# Reading the interface of a nanobody against ribosomal protein L30

The target is 50S ribosomal protein L30 from Gemmatimonadota: MPAAGKGKLRIKQVRSGSGHPQRMRRTLEALGLKHHQDEVVHADHPALRGMLQQVRHLVEVTPATGSEGEDKKPRGKKADAKS

The starting binder is a nanobody of 126 residues: QVQLVESGGGLVQAGGSLRLSCAASGRTDNIYIMGWYRQAPGKQRELVAAIFTKGLTVYGDFVKGRFTISRGNAKNTVYLQMNSLSVEDTAVYYCAASTFVNLRGRGRRRSADLYWGQGTQVTVSS

The two are predicted to dock like this:
Amino acid sequence: MPAAGKGKLRIKQVRSGSGHPQRMRRTLEALGLKHHQDEVVHADHPALRGMLQQVRHLVEVTPATGSEGEDKKPRGKKADAKS
Amino acid sequence: QVQLVESGGGLVQAGGSLRLSCAASGRTDNIYIMGWYRQAPGKQRELVAAIFTKGLTVYGDFVKGRFTISRGNAKNTVYLQMNSLSVEDTAVYYCAASTFVNLRGRGRRRSADLYWGQGTQVTVSS
Repeated sequence: MPAAGKGKLRIKQVRSGSGHPQRMRRTLEALGLKHHQDEVVHADHPALRGMLQQVRHLVEVTPATGSEGEDKKPRGKKADAKS
Repeated sequence: QVQLVESGGGLVQAGGSLRLSCAASGRTDNIYIMGWYRQAPGKQRELVAAIFTKGLTVYGDFVKGRFTISRGNAKNTVYLQMNSLSVEDTAVYYCAASTFVNLRGRGRRRSADLYWGQGTQVTVSS
């Protein structure tokens, strides 16, 4: 579990929730994660950390970068292009 | 921006009950969790209760079934019913709301932020 960077965490679902208890699947869903490889950014707070504990083996948690999780209007075509 | 308005705090005798209310306004469409934290003097802020968009709830261990978080009929309103209060529940109670962003989603995204109310004092007298 990383230390809070800018107070936001990037959470990636690296394993499927299939075949796991309903509690874990509901927790992934509440985090906004539905499928393997989904990636979300959340503000770091105790309720979030408690949820992540329940699914720590299904997700990868890293500090979010400065622009991730910002409601920022795209400059040009960044929203359309990955690279 | 999300604004949170709390109400319902006050002074109550031990064994009594209070109900706290919190309403969120502003850009509320990506709030996924709302809840309550508390902070007593000299202590760290701790989770009391939280409720998710799909109704899943979590509570701090100290709650022991005494408090119940629920959603109101009004959009983005939550309540904390606090029963069997003791002196150790005395604290400032803060409403909180959290938003998230899906990175694999569309180009138009919401921010991932944590918003706090100004806090409401709950004081339990013996």

The site spans helical and strand surfaces of the target. In the starting complex, the nanobody's second complementarity-determining loop (CDR2) meets helical residues Glu29, Ala30 and Met51, while its framework rests against target Pro46 and Ala47. CDR3 follows the target strand from Asp38 to His42, pairing backbone to backbone, and also reaches target Lys8 and His45. Numbering is sequential along each chain and follows no antibody convention.

All structures and binding outcomes here come from prediction, not experiment. Each round makes one or more mutations in the working design, the best variant so far, and compares the result with it.

## Round 1: R27A

Introduced into the starting design, R27A produces no net change in predicted binding. Arg27 in CDR1 forms a salt bridge with target Asp71, whereas alanine makes no lasting contact. The bridge appears to be worth little, as is common for charge pairs exposed to water. Arg27 stays.

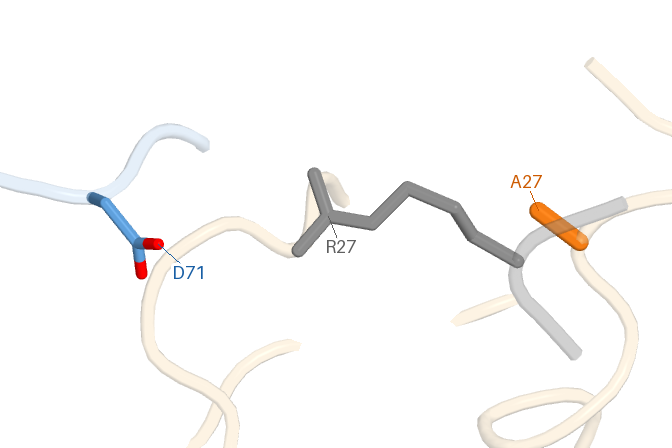
R27A beside target Asp71, with the old side chain in gray, the new one in orange and the target in blue. Throughout, dashed lines are the polar contacts of just the one model drawn; only those that persist from model to model count as bonds in the text.

## Round 2: Y32E and S98Y

Swapping in Y32E and S98Y is predicted to leave the nanobody a weaker binder. Beforehand, Tyr32 in CDR1 grazes target Ala30, and Ser98 in CDR3 sits against target His45 and hydrogen-bonds to it. The variant cannot be placed reliably on the target, so its contacts are unknown. Tyrosine may crowd position 98, but either mutation could be responsible, and both are dropped.

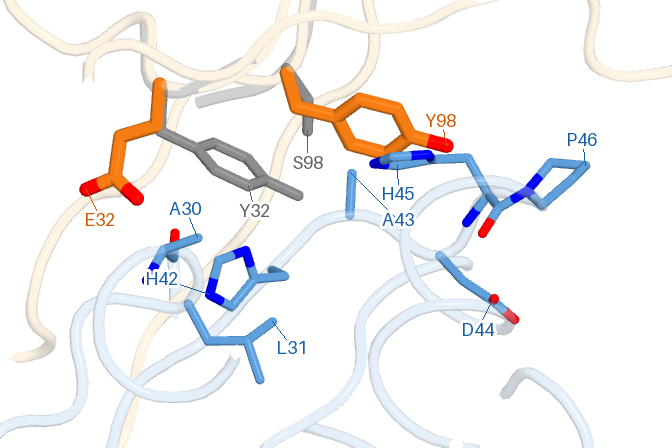
S98Y and Y32E laid onto the earlier pose, with target Ala30, Leu31 and His42 through Pro46.

## Round 3: G107M

For G107M, the computed binding verdict is neutral. Neither glycine nor methionine at this CDR3 position keeps hold of any target residue, so the added hydrophobic surface apparently finds no partner. Gly107 is retained.

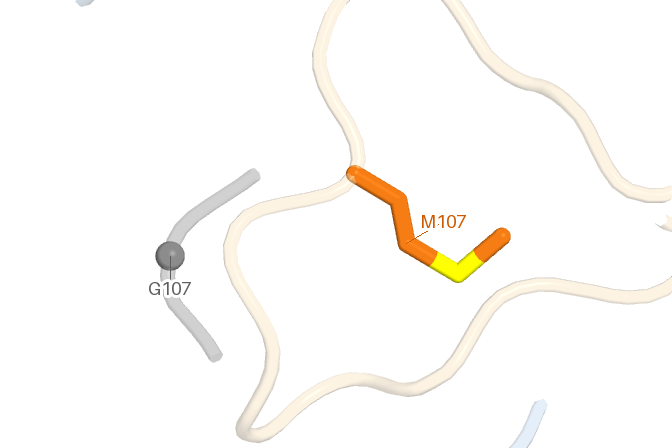
G107M, with the old binder laid onto the new pose and no target residue near enough to draw.

## Round 4: R27H and D113W

With R27H and D113W, the modelled hold on the target is looser than the working design's. The mutations remove side chains that form salt bridges with target Asp71 and Lys8, respectively, and no dependable pose emerges. Since Arg27 was dispensable in round 1, replacing CDR3's Asp113 with a bulky, uncharged ring is the likelier cause, although it is not tested alone. Neither mutation is kept.

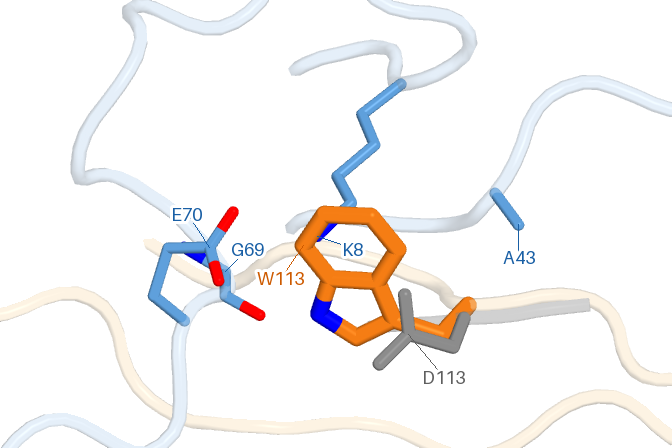
D113W laid onto the earlier pose, near target Lys8, Ala43, Gly69 and Glu70.

## Round 5: F52A and K54N

The variant carrying F52A and K54N is predicted to bind far better than the working design. In CDR2, Phe52 lies against target Ala30 and Met51, while its replacement only brushes Ala30. Lys54 merely leans on target Glu29. Asn54 hydrogen-bonds to Glu29, nestles against it and Ala30, and makes hydrogen bonds with target Arg26 that involve the backbone of each partner.

Binder Ile33 and Arg104 lose their contacts with target His45 and Asp38, respectively. Even so, less bulk at 52 may let a short polar side chain at 54 settle onto the helix. The credit cannot be divided, and both mutations enter the working design.

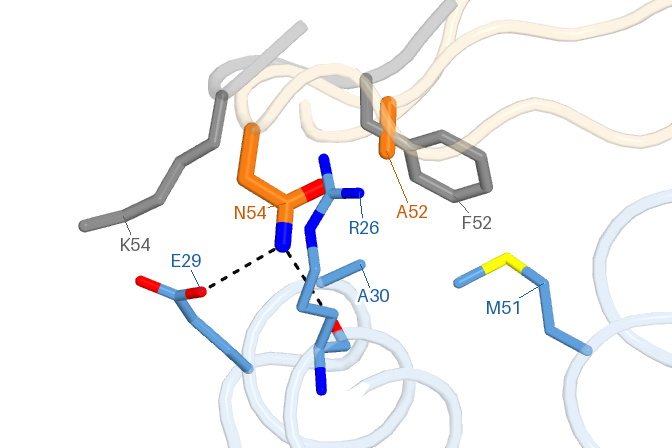
K54N and F52A with target Arg26, Glu29, Ala30 and Met51.

## Round 6: A52Y and L56V

Introduced together, A52Y and L56V produce a large loss in predicted binding. Tyr52 reaches target Met51 and hydrogen-bonds to the backbone there and at Ala47. Val56, however, gives up leucine's packing against target Thr27 and only skims target Gln54, while binder Asn54 loses its grip on Glu29. A large ring at 52, a shorter side chain at 56, or both may displace CDR2. The pair is discarded.

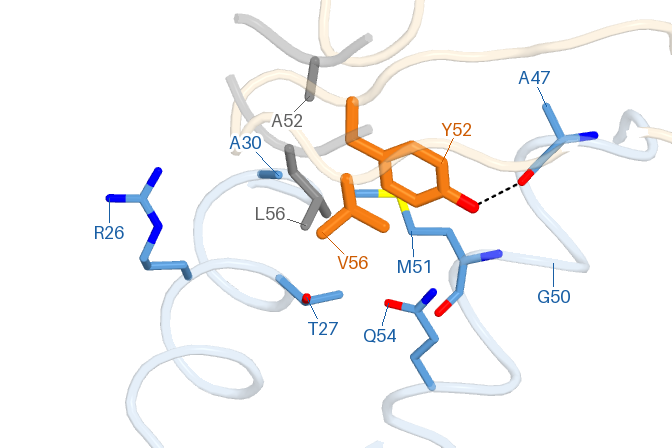
A52Y and L56V among target residues including Thr27, Ala30, Ala47, Met51 and Gln54.

## Round 7: N102Q

Swapping in N102Q is expected to leave an about equally good binder. Asn102 in CDR3 rests on target Val40, and the longer glutamine instead hydrogen-bonds to the backbone of target Gly32. Binder Leu103 also picks up target Glu68. The exchange seems roughly even, and Asn102 remains.

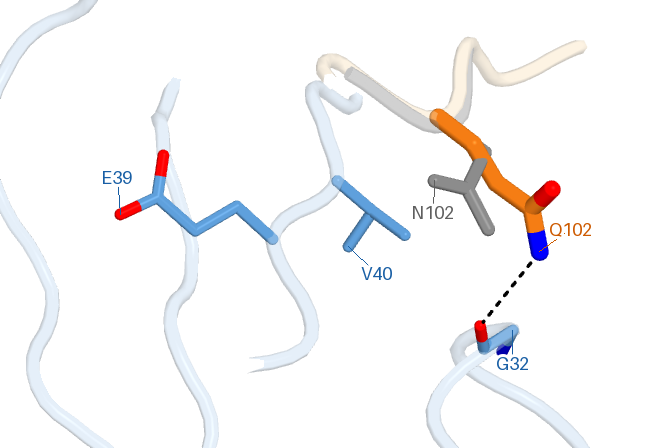
N102Q with target Gly32, Glu39 and Val40.

## Round 8: L56R

For L56R, the predicted verdict is unfavorable. Arginine trades this CDR2 position's contact with target Thr27 for a hydrogen bond to target Gln54 and a place against target Arg23, which brings like charges together. Binder Asn54 again parts from Glu29. Repulsion may contribute, but the feature shared with round 6 is the loss of Thr27 and Glu29 contacts. Leu56 stays.

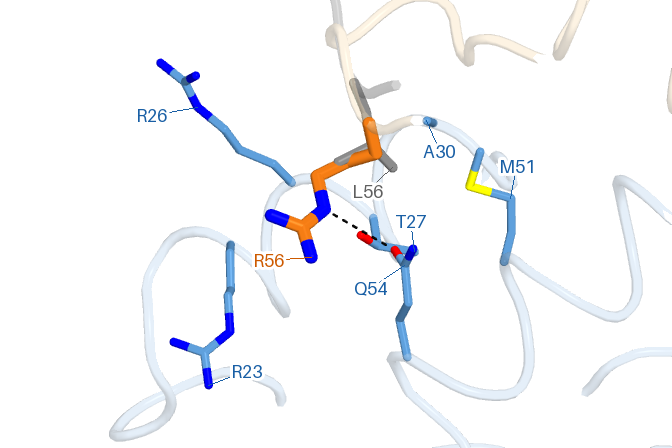
L56R with nearby target residues including Arg23, Thr27 and Gln54.

## Round 9: S98N

Compared with the working design, S98N is computed to bind far worse. Like serine, asparagine touches and hydrogen-bonds to target His45, and it adds bonds to target His42 and the backbone of Ala43. These contacts do not explain the loss. Space may be tight here, which would also fit round 2, and extra hydrogen bonds need not mean a better design. Ser98 is retained.

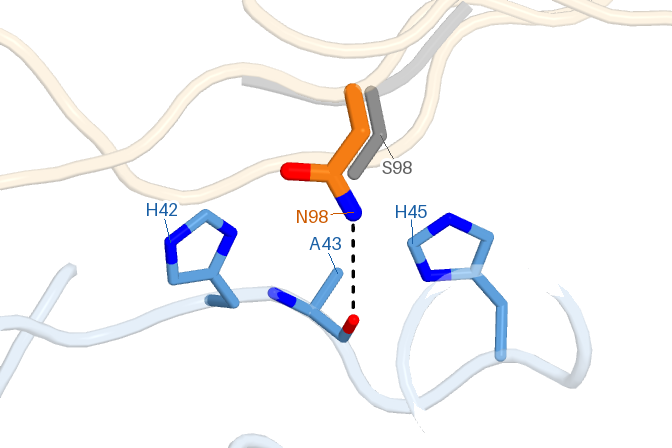
S98N with target His42, Ala43 and His45.

## Round 10: N102V

Placed in the working design, N102V produces no net change in modelled binding. Asparagine's packing against target Val40 gives way to glancing contacts with Glu39 and Val40, and binder Arg27 regains its bridge to target Asp71. Taken with round 7, this suggests a tolerant position. The mutation is not adopted.

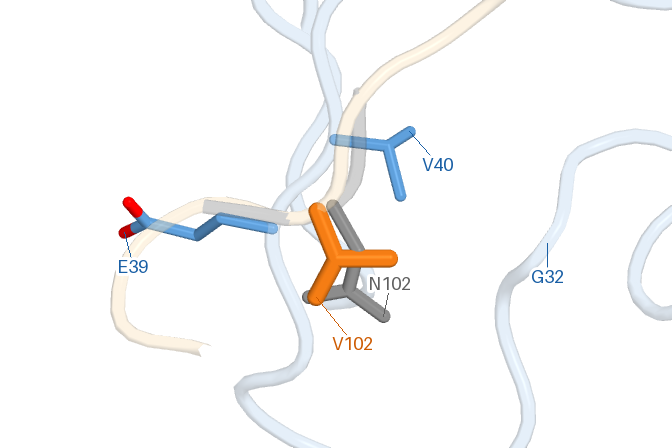
N102V with target Gly32, Glu39 and Val40.

## Round 11: L56F and R109I

Swapping in L56F and R109I is predicted to leave a much weaker binder. Phe56 abandons target Thr27 for Met51 and Gln54, and binder Asn54 once more loses Glu29. Position 109 in CDR3 only grazes the target, at Asp71 before and at Asp71 and Lys72 afterward. Suspicion therefore falls on position 56, where leucine may help seat CDR2, though the effects are not separated. Both mutations are dropped.

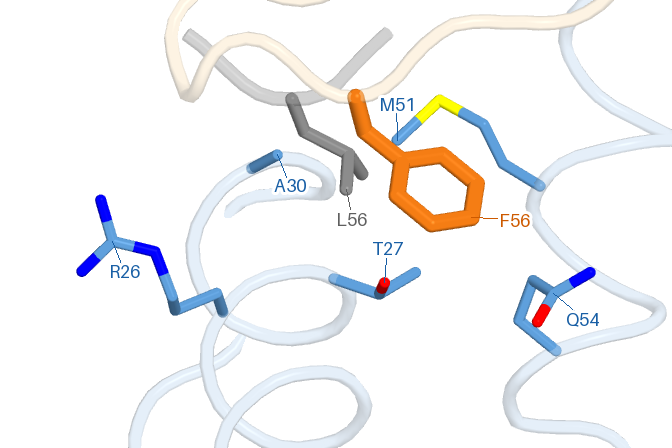
L56F with target Arg26, Thr27, Ala30, Met51 and Gln54.

## Round 12: V58L

For V58L, the computed verdict is favorable. Val58 in CDR2 scarcely reaches target Met51, whereas leucine, longer by one carbon, fits against both Gly50 and Met51. Glycine has no side chain and leaves an open patch on a helix, which leucine plausibly has the reach to cover. Leu58 joins the working design.

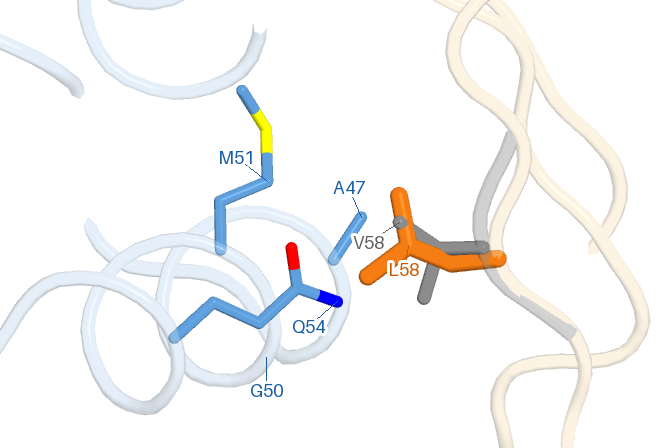
V58L with target Ala47, Gly50, Met51 and Gln54.

## Round 13: N54L and G55Q

With N54L and G55Q, the predicted hold on the target is looser. Leu54 lies against target Arg26 and Glu29 but makes none of asparagine's hydrogen bonds, and Gln55 loses glycine's faint contact with Arg26. Beyond CDR2, binder Tyr32 loses hydrogen bonds to target His42 and His45, as does binder Ser98 to His45. New contacts from binder Leu56 and Arg109 apparently fail to compensate, and neither mutation is kept.

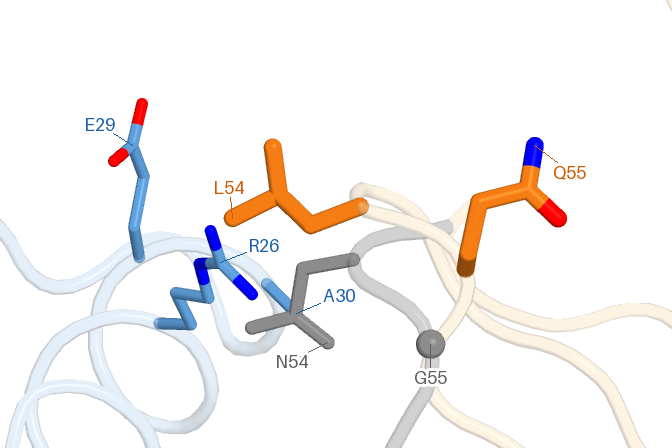
N54L and G55Q with target Arg26, Glu29 and Ala30.

## Round 14: T99H

Set against the working design, T99H is predicted to bind worse. Thr99 in CDR3 lightly touches target Val41, His42 and Ala43, while histidine finds no stable partner. Binder Leu56 gains contact with target Met51, but Ser98 loses its hydrogen bond to target His45. The ring may disturb how this part of CDR3 sits, and Thr99 stays.

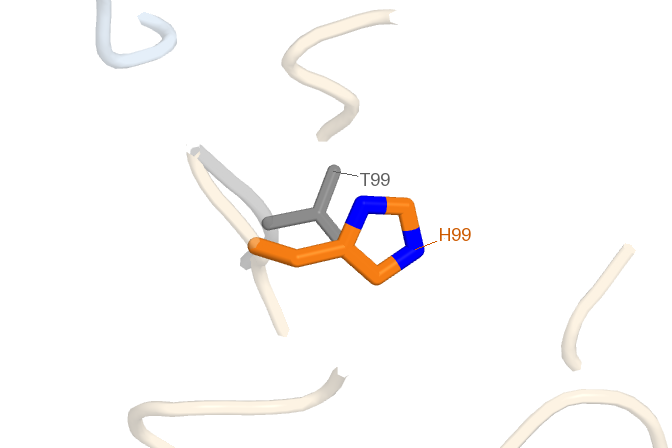
T99H, with no target residue near enough to draw.

## Round 15: N54Y

Introduced alone, N54Y produces a loss in computed binding. Tyrosine still leans on target Glu29 but forfeits the hydrogen bonds to Arg26 and Glu29 and the contact with Ala30. Binder Tyr32 and Ser98 again lose their bonds to the target histidines, although Ile33, Ala52 and Leu58 gain packing. This single mutation supports the inference that position 54 suits a compact hydrogen-bonding side chain. Asn54 is retained.

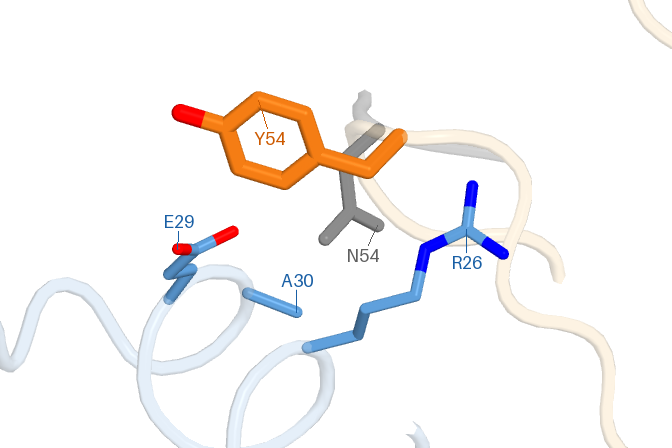
N54Y with target Arg26, Glu29 and Ala30.

## Round 16: R109V and R110L

Swapping in R109V and R110L is expected to weaken binding. These CDR3 arginines only skirt the target, Arg109 at Asp71 and Arg110 at Gly69 and Glu70. Afterward, Val109 brushes Gly69 and Glu70, and Leu110 has no lasting contact. Such faint contacts explain little, though removing positive charge near an acidic stretch may cost some attraction. Both arginines stay.

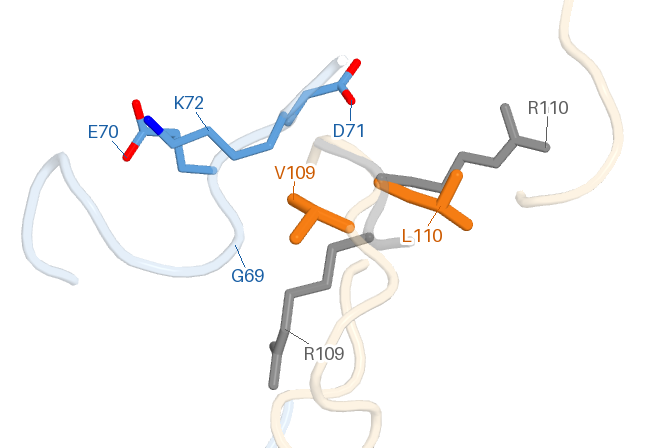
R109V and R110L with target Gly69, Glu70, Asp71 and Lys72.

## Round 17: F100V

For F100V, the predicted verdict is favorable. Phe100 in CDR3 contacts target Gly32, Val40 and His42, and valine keeps the latter two. Binder Tyr32 takes over the contact with Gly32, giving up His42 and His45, while binder Ile33 and Ala52 settle against target Met51 and Ala30, respectively.

Valine favors extended backbones, and its smaller size may let the neighboring loops close in. Tyr32's hydrogen bonds to the histidines appear dispensable in this setting. Val100 enters the working design.

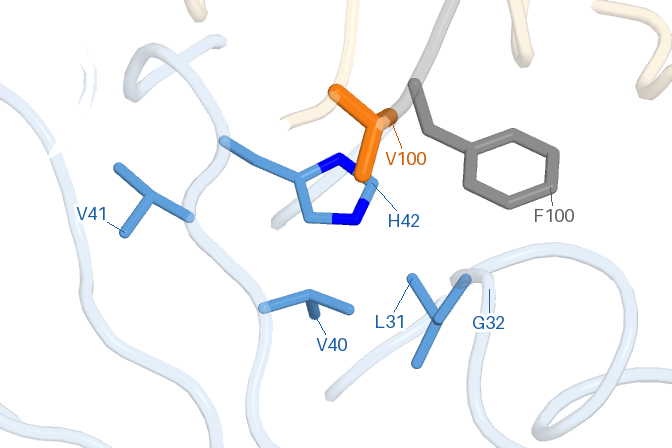
F100V with target Leu31, Gly32, Val40, Val41 and His42.

## Round 18: R108F

With R108F, the modelled hold on the target is neither firmer nor looser. Neither side chain engages the target consistently, much as at neighboring position 107 in CDR3. Arg108 remains.

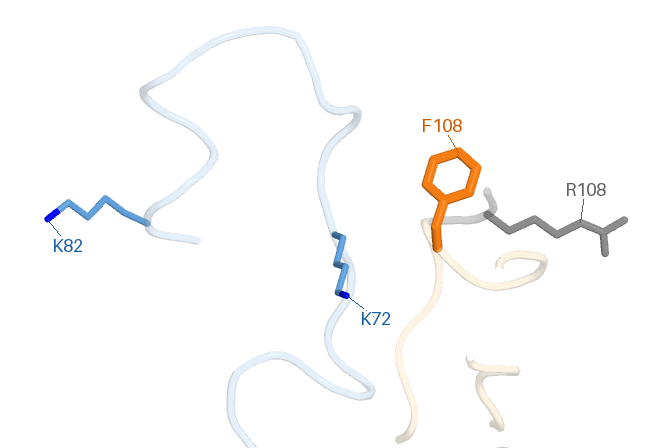
R108F with target Lys72 and Lys82.

## The final design: F52A, K54N, V58L and F100V

The best design of the series carries these four mutations. Its interface is modelled with confidence, and it is predicted to bind far better than the start.

Its sequence is: QVQLVESGGGLVQAGGSLRLSCAASGRTDNIYIMGWYRQAPGKQRELVAAIATNGLTLYGDFVKGRFTISRGNAKNTVYLQMNSLSVEDTAVYYCAASTVVNLRGRGRRRSADLYWGQGTQVTVSS

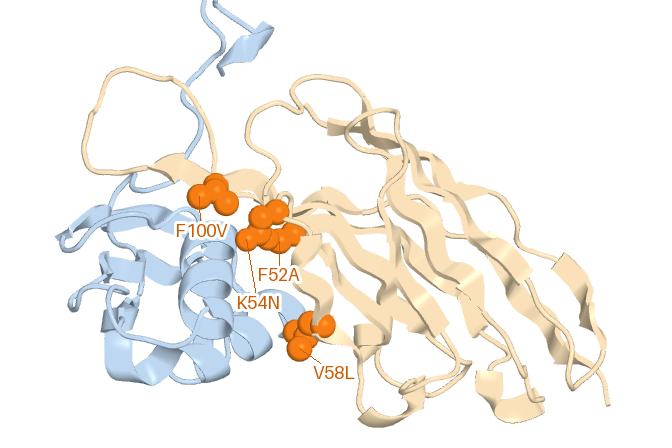
The final complex, with the target in pale blue, the binder in pale orange and side chains that differ from the start as orange spheres.

## What this target wants from a binder

Against the target's helices, the predictions favor a closely fitted CDR2. Binder Asn54 supplies hydrogen bonds to target Arg26 and Glu29, Leu56 covers target Thr27 and Ala30, and Leu58 reaches target Ala47 and Gly50. A small residue at 52 suits this arrangement, although that position is never varied alone.

Along the target's strand, they favor valine over phenylalanine at binder position 100, preceded by the small Ser98 and Thr99, even though neither of those is a prominent contact in the final model. Binder Val101 and Leu103 pair with the backbone of target Val41 and Glu39, and Asp113 offers a negative charge to target Lys8. Framework Tyr37 and Leu47 cover target Pro46 and Ala47. The backbone pairing and framework roles rest on the modelled structures alone.

The predictions disfavor larger side chains at binder positions 98 and 99, hydrophobic or aromatic replacements for Asn54, and changes at 56 that give up target Thr27. Removing both Arg109 and Arg110 is also unfavorable, while the single mutations tried at 27, 102, 107 and 108 make little difference. Overall, they favor side chains sized to fit without displacing their neighbors, even over larger ones that add contacts of their own.